User: The target is the bacterial addiction module toxin RelE: MSYRIELTKQAERSFGLIMKSQPDMGLRIAHAIDTIASDPSTGVPLKGTLKGLSKYRVGPYRIIYEIHHARLLVVVIDIGHRKEIYR

The starting nanobody, numbered sequentially, is: QVQLQESGGGLVQAGGSLRLSCAASGSTSSIRIMGWYRQAPGKLRELVAAIFSFDFKLYADSVKGRFTISRDNAKNTVYLQMNSLKAEDTAVYYCNALDISNPGSIDYWGQGTQVTVSS

A model of the two together, with the target as the first chain:
């Protein structure tokens, strides 16, 4: 069973920049998004102030997402370089 | 195991419009990205537009605002609506599909359709 994916405007902007500057990395991130759609539990649940979100690492990047099980929906909140945003 | 069939190319006057279609058949369930490339004589093949399974869309800077990519999932078909065509849009347009579910991506290509924009 595959979950539907939605990207926030921030995630769309971030992914667009990655696809332009590093297209091979962008394809790896797209593959990871498809993996998350097929099995949203594959990422790591976050704790503390980010409770309710999950992360999935792709090289130096990570995908931050929220799972809505009842709607079969994954919302990709942001995609960011670990050094810049999520250390 | 994926076949791509383009249609909709032809001769059109500058300022005119065309709509390209690309129907995918065969083992299409693993295709995650579909799009259009073009190649003019003496130039490298370049990306025109792509659409991802999660509906993210990319366009080359030279076509933004004039071209629109879209998909009909029920028909496994991707469209390229080309408006405000210019002579520099003259090229063979190739449909492309990517299977990215495995570590190495696998490209599938159509035979190409000629678009000629006359002044």
């Amino acid at each position: 069973m595959s979950y539907r994916i939605e990207l926030t405007k921030q995630a769309e902007r971030s992914f667009g920049l990655i696809m332009k500057s590093q297209p091979d990395m962008g394809l790896r991130i797209a593959h990871a998004i498809d993996t998350i759609a097929s099995d949203p539990s594959t990422g790591v649940p976050l704790k503390g102030t980010l409770k309710g979100l999950s992360k999935y690492r792709v090289g130096p990047y990570r995908i931050i997402y929220e799972i809505h099980h009842a709607r079969l929906l994954v919302v990709v909140i942001d995609i960011g370089h670990r050094k810049e945003i999520y250390r | 195991q994926v076949q791509l069939q383009e249609s909709g190319g032809g001769l059109v006057q500058a300022g005119g419009s065309l709509r390209l279609s690309c129907a995918a058949s065969g083992s299409t369930s693993s295709i995650r990205i579909m799009g259009w490339y073009r190649q003019a004589p003496g130039k490298l093949r370049e990306l025109v537009a792509a659409i991802f399974s999660f509906d993210f869309k990319l366009y080359a800077d030279s076509v933004k605002g004039r071209f629109t990519i879209s998909r009909d999932n029920a028909k496994n078909t991707v469209y390229l609506q080309m408006n405000s065509l210019k002579a520099e849009d003259t090229a063979v347009y190739y449909c492309n599909a990517l299977d990215i579910s495995n570590p190495g991506s696998i490209d599938y290509w159509g035979q190409g359709t000629q678009v000629t924009v006359s002044s």

Every effect on binding described here comes from structures predicted by a model, not from laboratory measurement.

Does S105->A make the association less stable? Binder S105, in CDR3, has no lasting target contact.

Advisor: No, predicted stability is about the same. Alanine makes no contact either, and the starting design remains the parent.

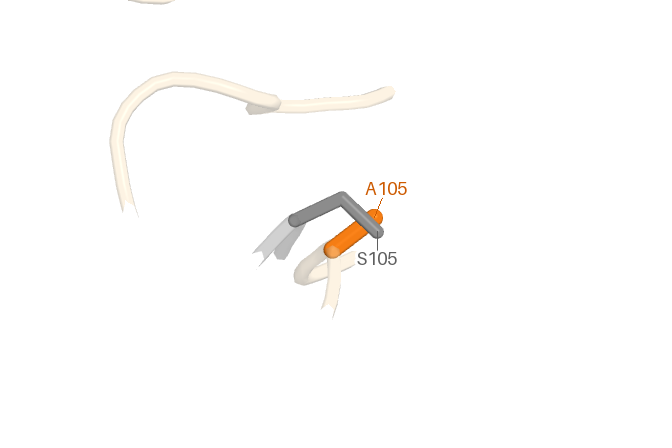
S105->A, with the old side chain gray and the new orange; target residues, blue in these close-ups, are too distant to appear. Here and below, any dashes link polar atoms that lie close in one sampled model; only those that persist from model to model count as bonds in the text.

User: Does P103->G compromise recognition? This CDR3 proline also lacks a steady contact.

Advisor: No, predicted recognition is essentially unaffected. Glycine finds no partner, and proline's rigidity seems unnecessary. The parent stays.

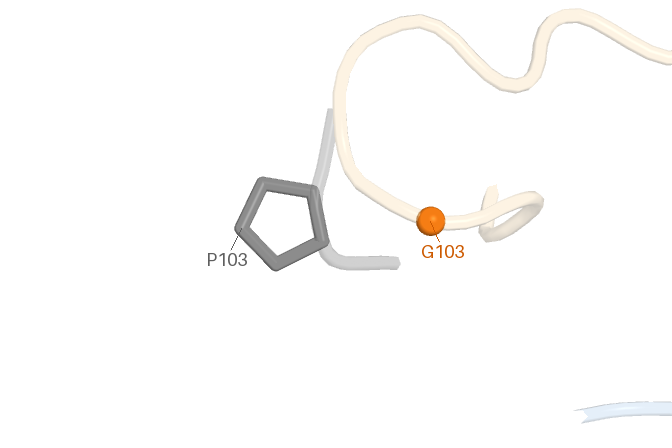
P103->G, with no target residue nearby.

User: Which direction does binding move with I100->L/N102->D in CDR3? I100 rests against target A30 and H31, with a backbone hydrogen bond to H31; N102 has no steady contact.

Advisor: Downward, in the prediction, so the parent stays. L100 keeps A30 and the hydrogen bond but loses the H31 packing, and D102 contacts nothing. Framework D61 also loses its salt bridge to target K20. Either edit could be responsible.

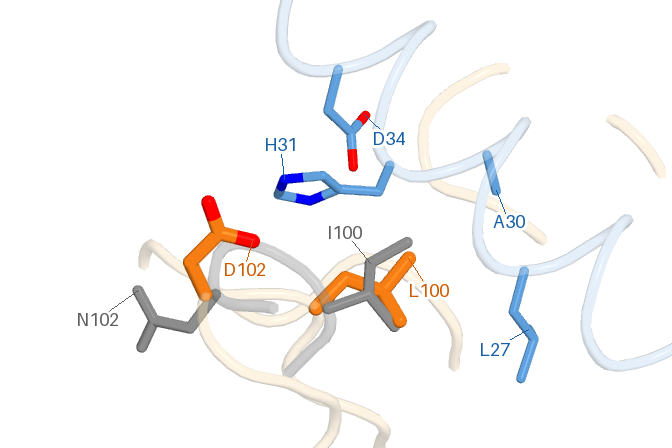
I100->L/N102->D beside target L27, A30, H31 and D34.

User: Would you expect F54->Y/I100->L to help engagement? F54, in CDR2, nestles among target I5, L7, F15, A30 and I33, while I100 meets A30 and H31.

Advisor: No, it should hinder engagement severely, and both edits are dropped. No reliable binding arrangement emerges. Tyrosine's hydroxyl may suit that greasy pocket poorly, though its effect is not isolated.

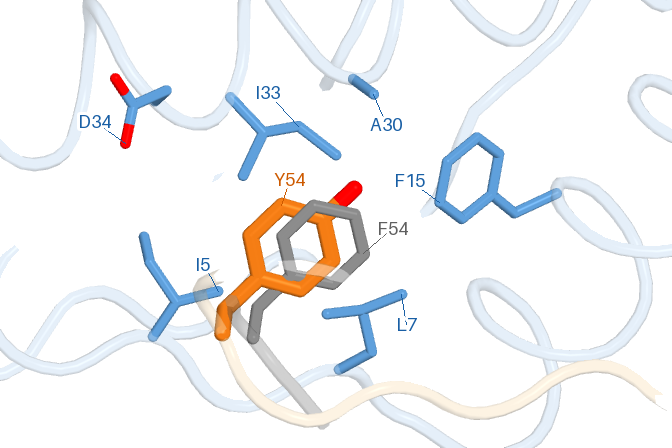
F54->Y beside target I5, L7, F15, A30, I33 and D34.

User: Does R32->Y make the association less stable? R32, in CDR1, lies against target D34 and forms a salt bridge with it.

Advisor: Yes, the modelled association becomes less stable, so the parent stays. Y32 leans on target H31 and D34, but both that salt bridge and the one from binder D61 to target K20 disappear. Ring packing probably substitutes poorly for a polar bond to D34.

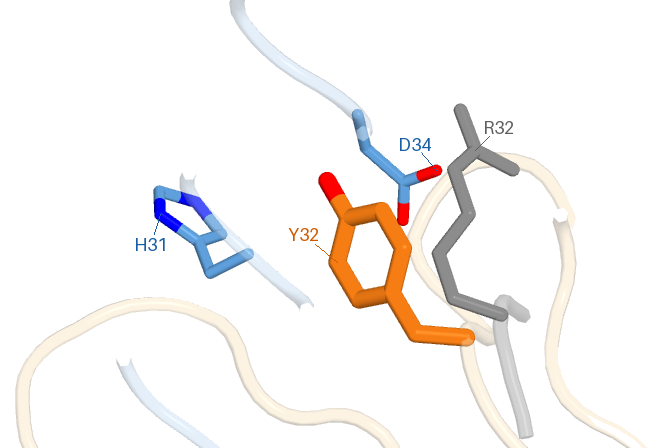
R32->Y beside target H31 and D34.

User: Does F56->I/L98->K compromise recognition? F56, in CDR2, covers target E12, F15 and G16; L98, in CDR3, touches target L27.

Advisor: Yes, predicted recognition is compromised, and neither edit is kept. I56 meets target L7 and E12, K98 only grazes L27, and binder F54 loses L7. Removing a flat ring and placing a charge beside leucine could both cost hydrophobic contact.

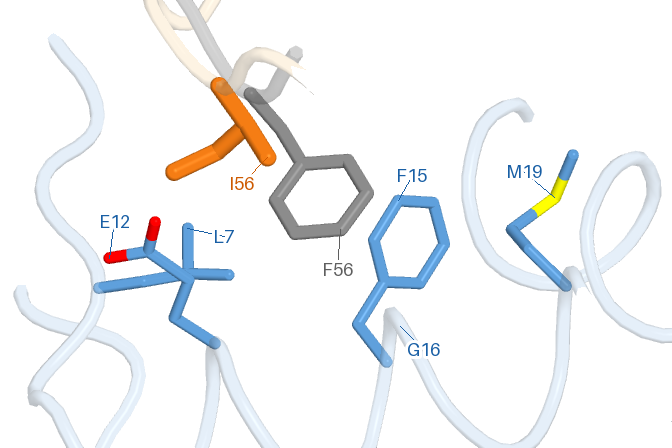
F56->I beside target L7, E12, F15, G16 and M19.

User: Which direction does binding move with I106->T? This CDR3 isoleucine has no persistent target contact.

Advisor: Nowhere; predicted binding stays about flat. Threonine is also off the interface, which probably explains the tolerance. The parent stays.

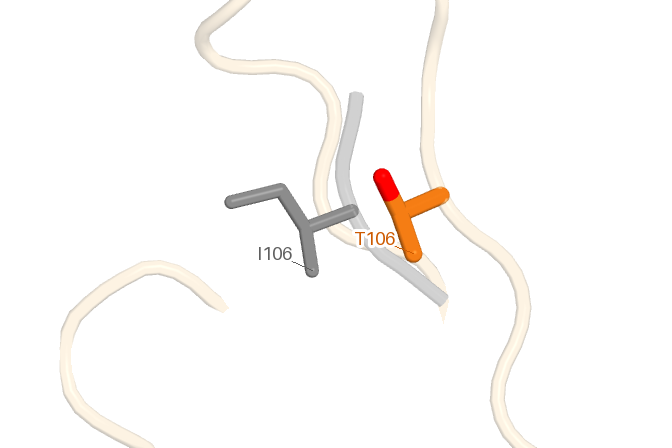
I106->T, with no target residue nearby.

User: Would you expect R32->N/I100->L to help engagement? R32 pairs with target D34, and I100 touches target A30 and H31.

Advisor: Yes, it should help greatly, and this design becomes the parent. N32 hydrogen-bonds to D34. L100 now lies against target L27 and H31, keeping its backbone bond. A compact polar residue may let the neighboring leucine settle better, but the credit belongs to the pair. Binder D61's salt bridge to target K20 vanishes, so it appears dispensable.

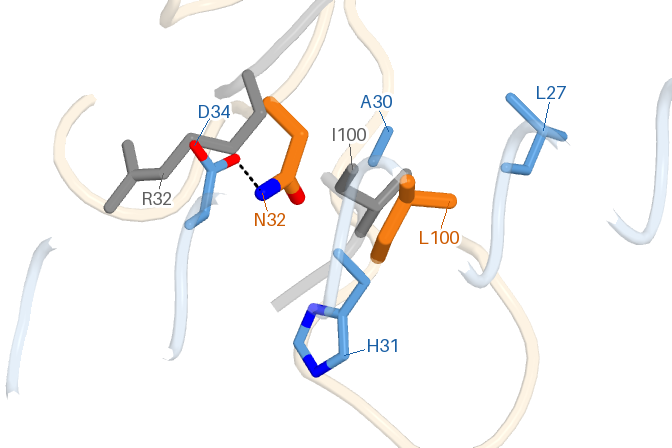
R32->N/I100->L beside target L27, A30, H31 and D34.

User: Does F52->P/F56->N make the association less stable? In CDR2, F52 contacts target F15, M19 and A30, and F56 contacts E12, F15 and G16.

Advisor: Yes, predicted association becomes far less stable, with no dependable placement on the target. Two rings around target F15 go at once, and proline may distort the loop. The parent stays.

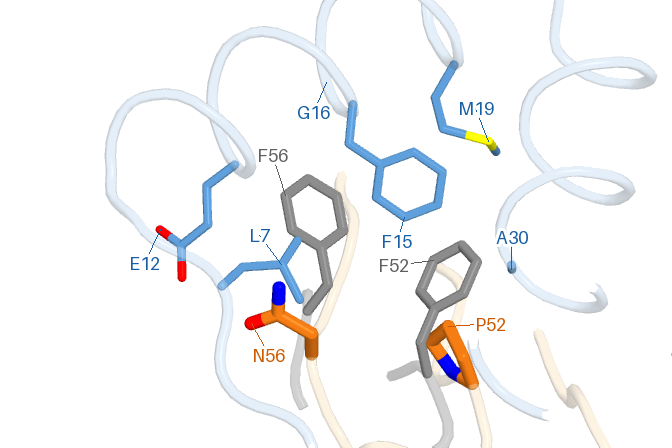
F52->P/F56->N beside target L7, E12, F15, G16, M19 and A30.

User: Does N102->D alone compromise recognition? Binder N102 still has no steady contact.

Advisor: Yes, predicted recognition suffers, so the edit is dropped. D102 has no contact either, leaving the loss unexplained by contacts. Extra negative charge on CDR3 may be unfavorable.

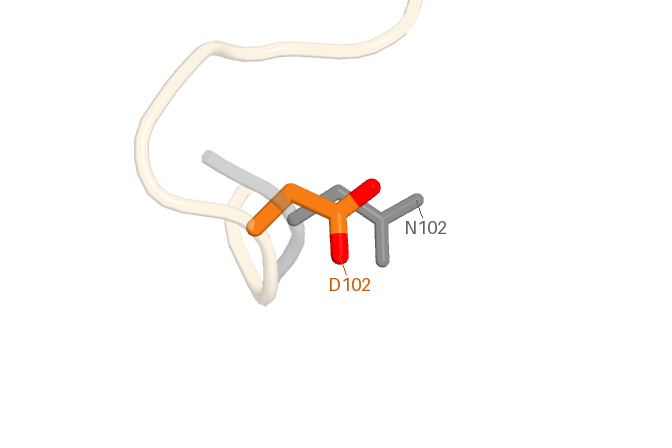
N102->D, with no target residue nearby.

User: Which direction does binding move with D107->N? This CDR3 aspartate makes no lasting target contact.

Advisor: Upward, by prediction, and this becomes the parent. N107 gains no contact, so the reason is uncertain. Removing a negative charge helps here and adding one at 102 hurts, which hints at an electrostatic effect.

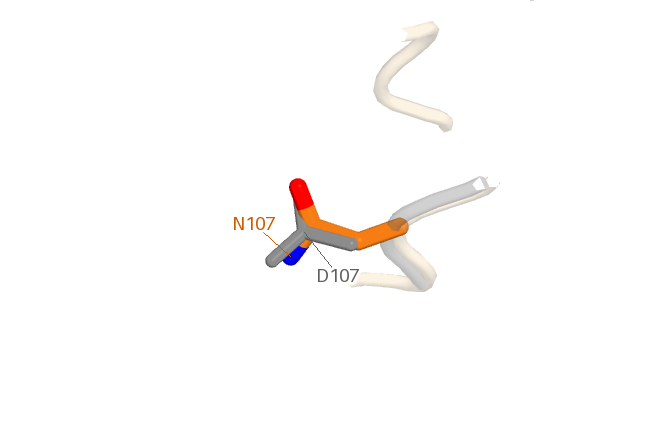
D107->N, with no target residue nearby.

User: Would you expect F56->R to help engagement? The ring lies across target E12, F15 and G16.

Advisor: No, it should hinder engagement badly, and the model cannot place the binder with confidence. Although arginine could in principle pair with E12, this spot seems to prefer a flat hydrophobic face, consistent with the isoleucine and asparagine designs. The parent stays.

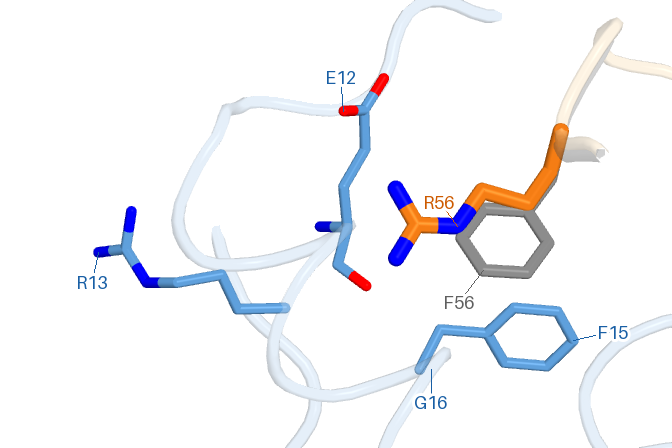
F56->R, overlaid on the parent's pose, beside target E12, R13, F15 and G16.

User: Does N32->R/S101->A make the association less stable? N32 hydrogen-bonds to target D34, and S101, in CDR3, brushes target H31.

Advisor: Yes, the computed association is much less stable, so the parent stays. R32 regains its salt bridge, but A101 has no steady contact and binder L100 loses target L27. Arginine's bulk may disturb the leucine, though losing serine could also matter.

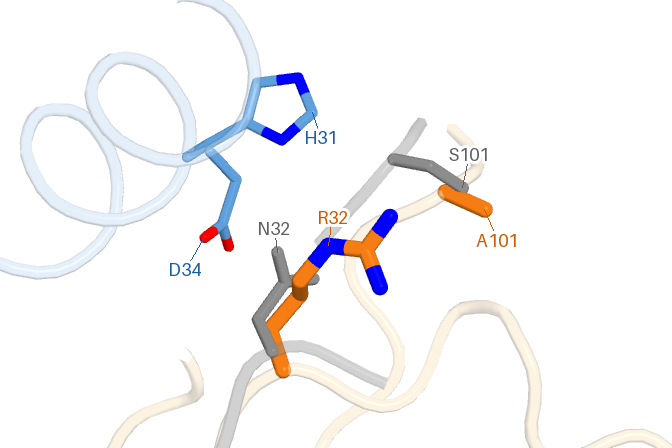
N32->R/S101->A beside target H31 and D34.

User: Does S101->T compromise recognition? The serine only skims target H31.

Advisor: No, modelled recognition is about unchanged. Threonine keeps a hydroxyl and the same light touch, so its extra methyl seems to add little. The parent stays.

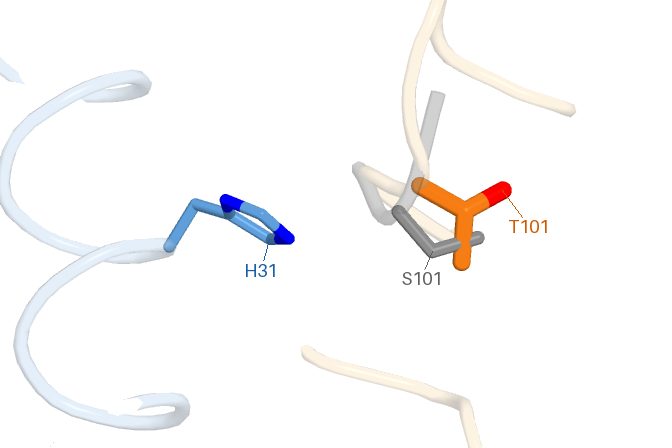
S101->T beside target H31.

User: Which direction does binding move with F54->L? The ring sits among target I5, L7, F15, A30 and I33.

Advisor: Sharply downward in the prediction, with no trustworthy docking, so F54 is retained. Hydrophobicity alone seems insufficient: leucine probably underfills the pocket, while the tyrosine design suggests little room for a hydroxyl.

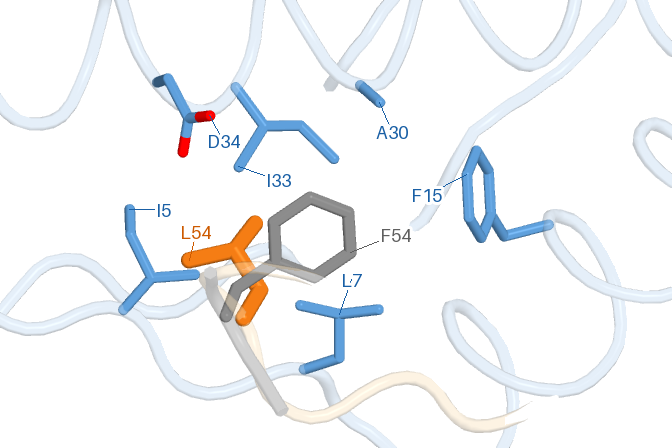
F54->L, overlaid on the parent's pose, beside target I5, L7, F15, A30, I33 and D34.

User: Would you expect N32->R/S101->G to help engagement? N32 bonds to target D34, and S101 lightly touches target H31.

Advisor: No, it should hinder engagement strongly, and the parent stays. The D34 salt bridge returns, but G101 has no steady contact, binder L100 loses its packing against H31, and binder K64 approaches the like-charged target K20. Both designs restoring arginine weaken L100's packing, casting suspicion on R32, but both also remove serine's hydroxyl.

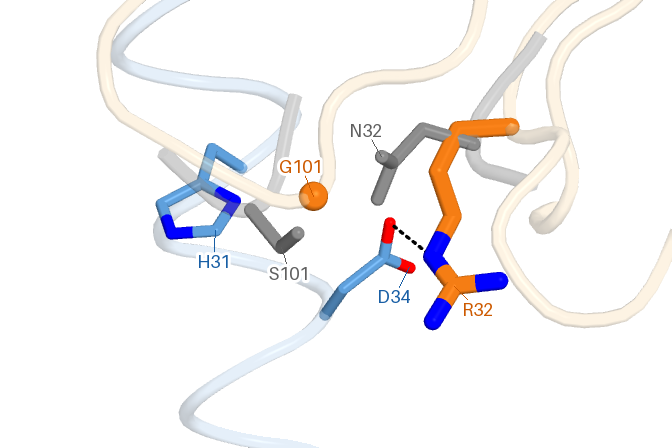
N32->R/S101->G beside target H31 and D34.

User: Which design is best overall, and what does this target want?

Advisor: The best carries R32->N/I100->L/D107->N and is predicted to bind far better than the start, with a confidently modelled interface: QVQLQESGGGLVQAGGSLRLSCAASGSTSSINIMGWYRQAPGKLRELVAAIFSFDFKLYADSVKGRFTISRDNAKNTVYLQMNSLKAEDTAVYYCNALDLSNPGSINYWGQGTQVTVSS

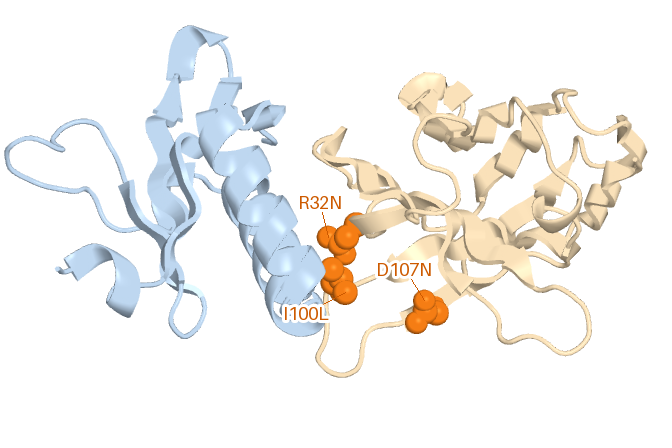
The final complex, with the target pale blue, the binder pale orange and the changed side chains as orange spheres.

The predictions favor three CDR2 phenylalanines around target F15. F54 fills the pocket where strand residues I5 and L7 meet helical F15, A30 and I33. F56 covers E12, F15 and G16, and F52 meets F15, M19 and A30. The evidence is firmest for F54 and F56, each also replaced alone.

Alongside, they favor leucines at binder 98 and 100 against target L27, with L100 also touching H31 and bonding to it through the backbone. Target D34 appears well served by small, neutral partners, binder N32 and S53, both hydrogen-bonded to it. Serine or threonine suits binder 101, while 103, 105 and 106 tolerate the edits tried.

They disfavor replacing the CDR2 rings, tyrosine at binder 32, and aspartate rather than asparagine at 102 or 107. Lysine at 98 and arginine at 32 are also suspect, though neither is isolated.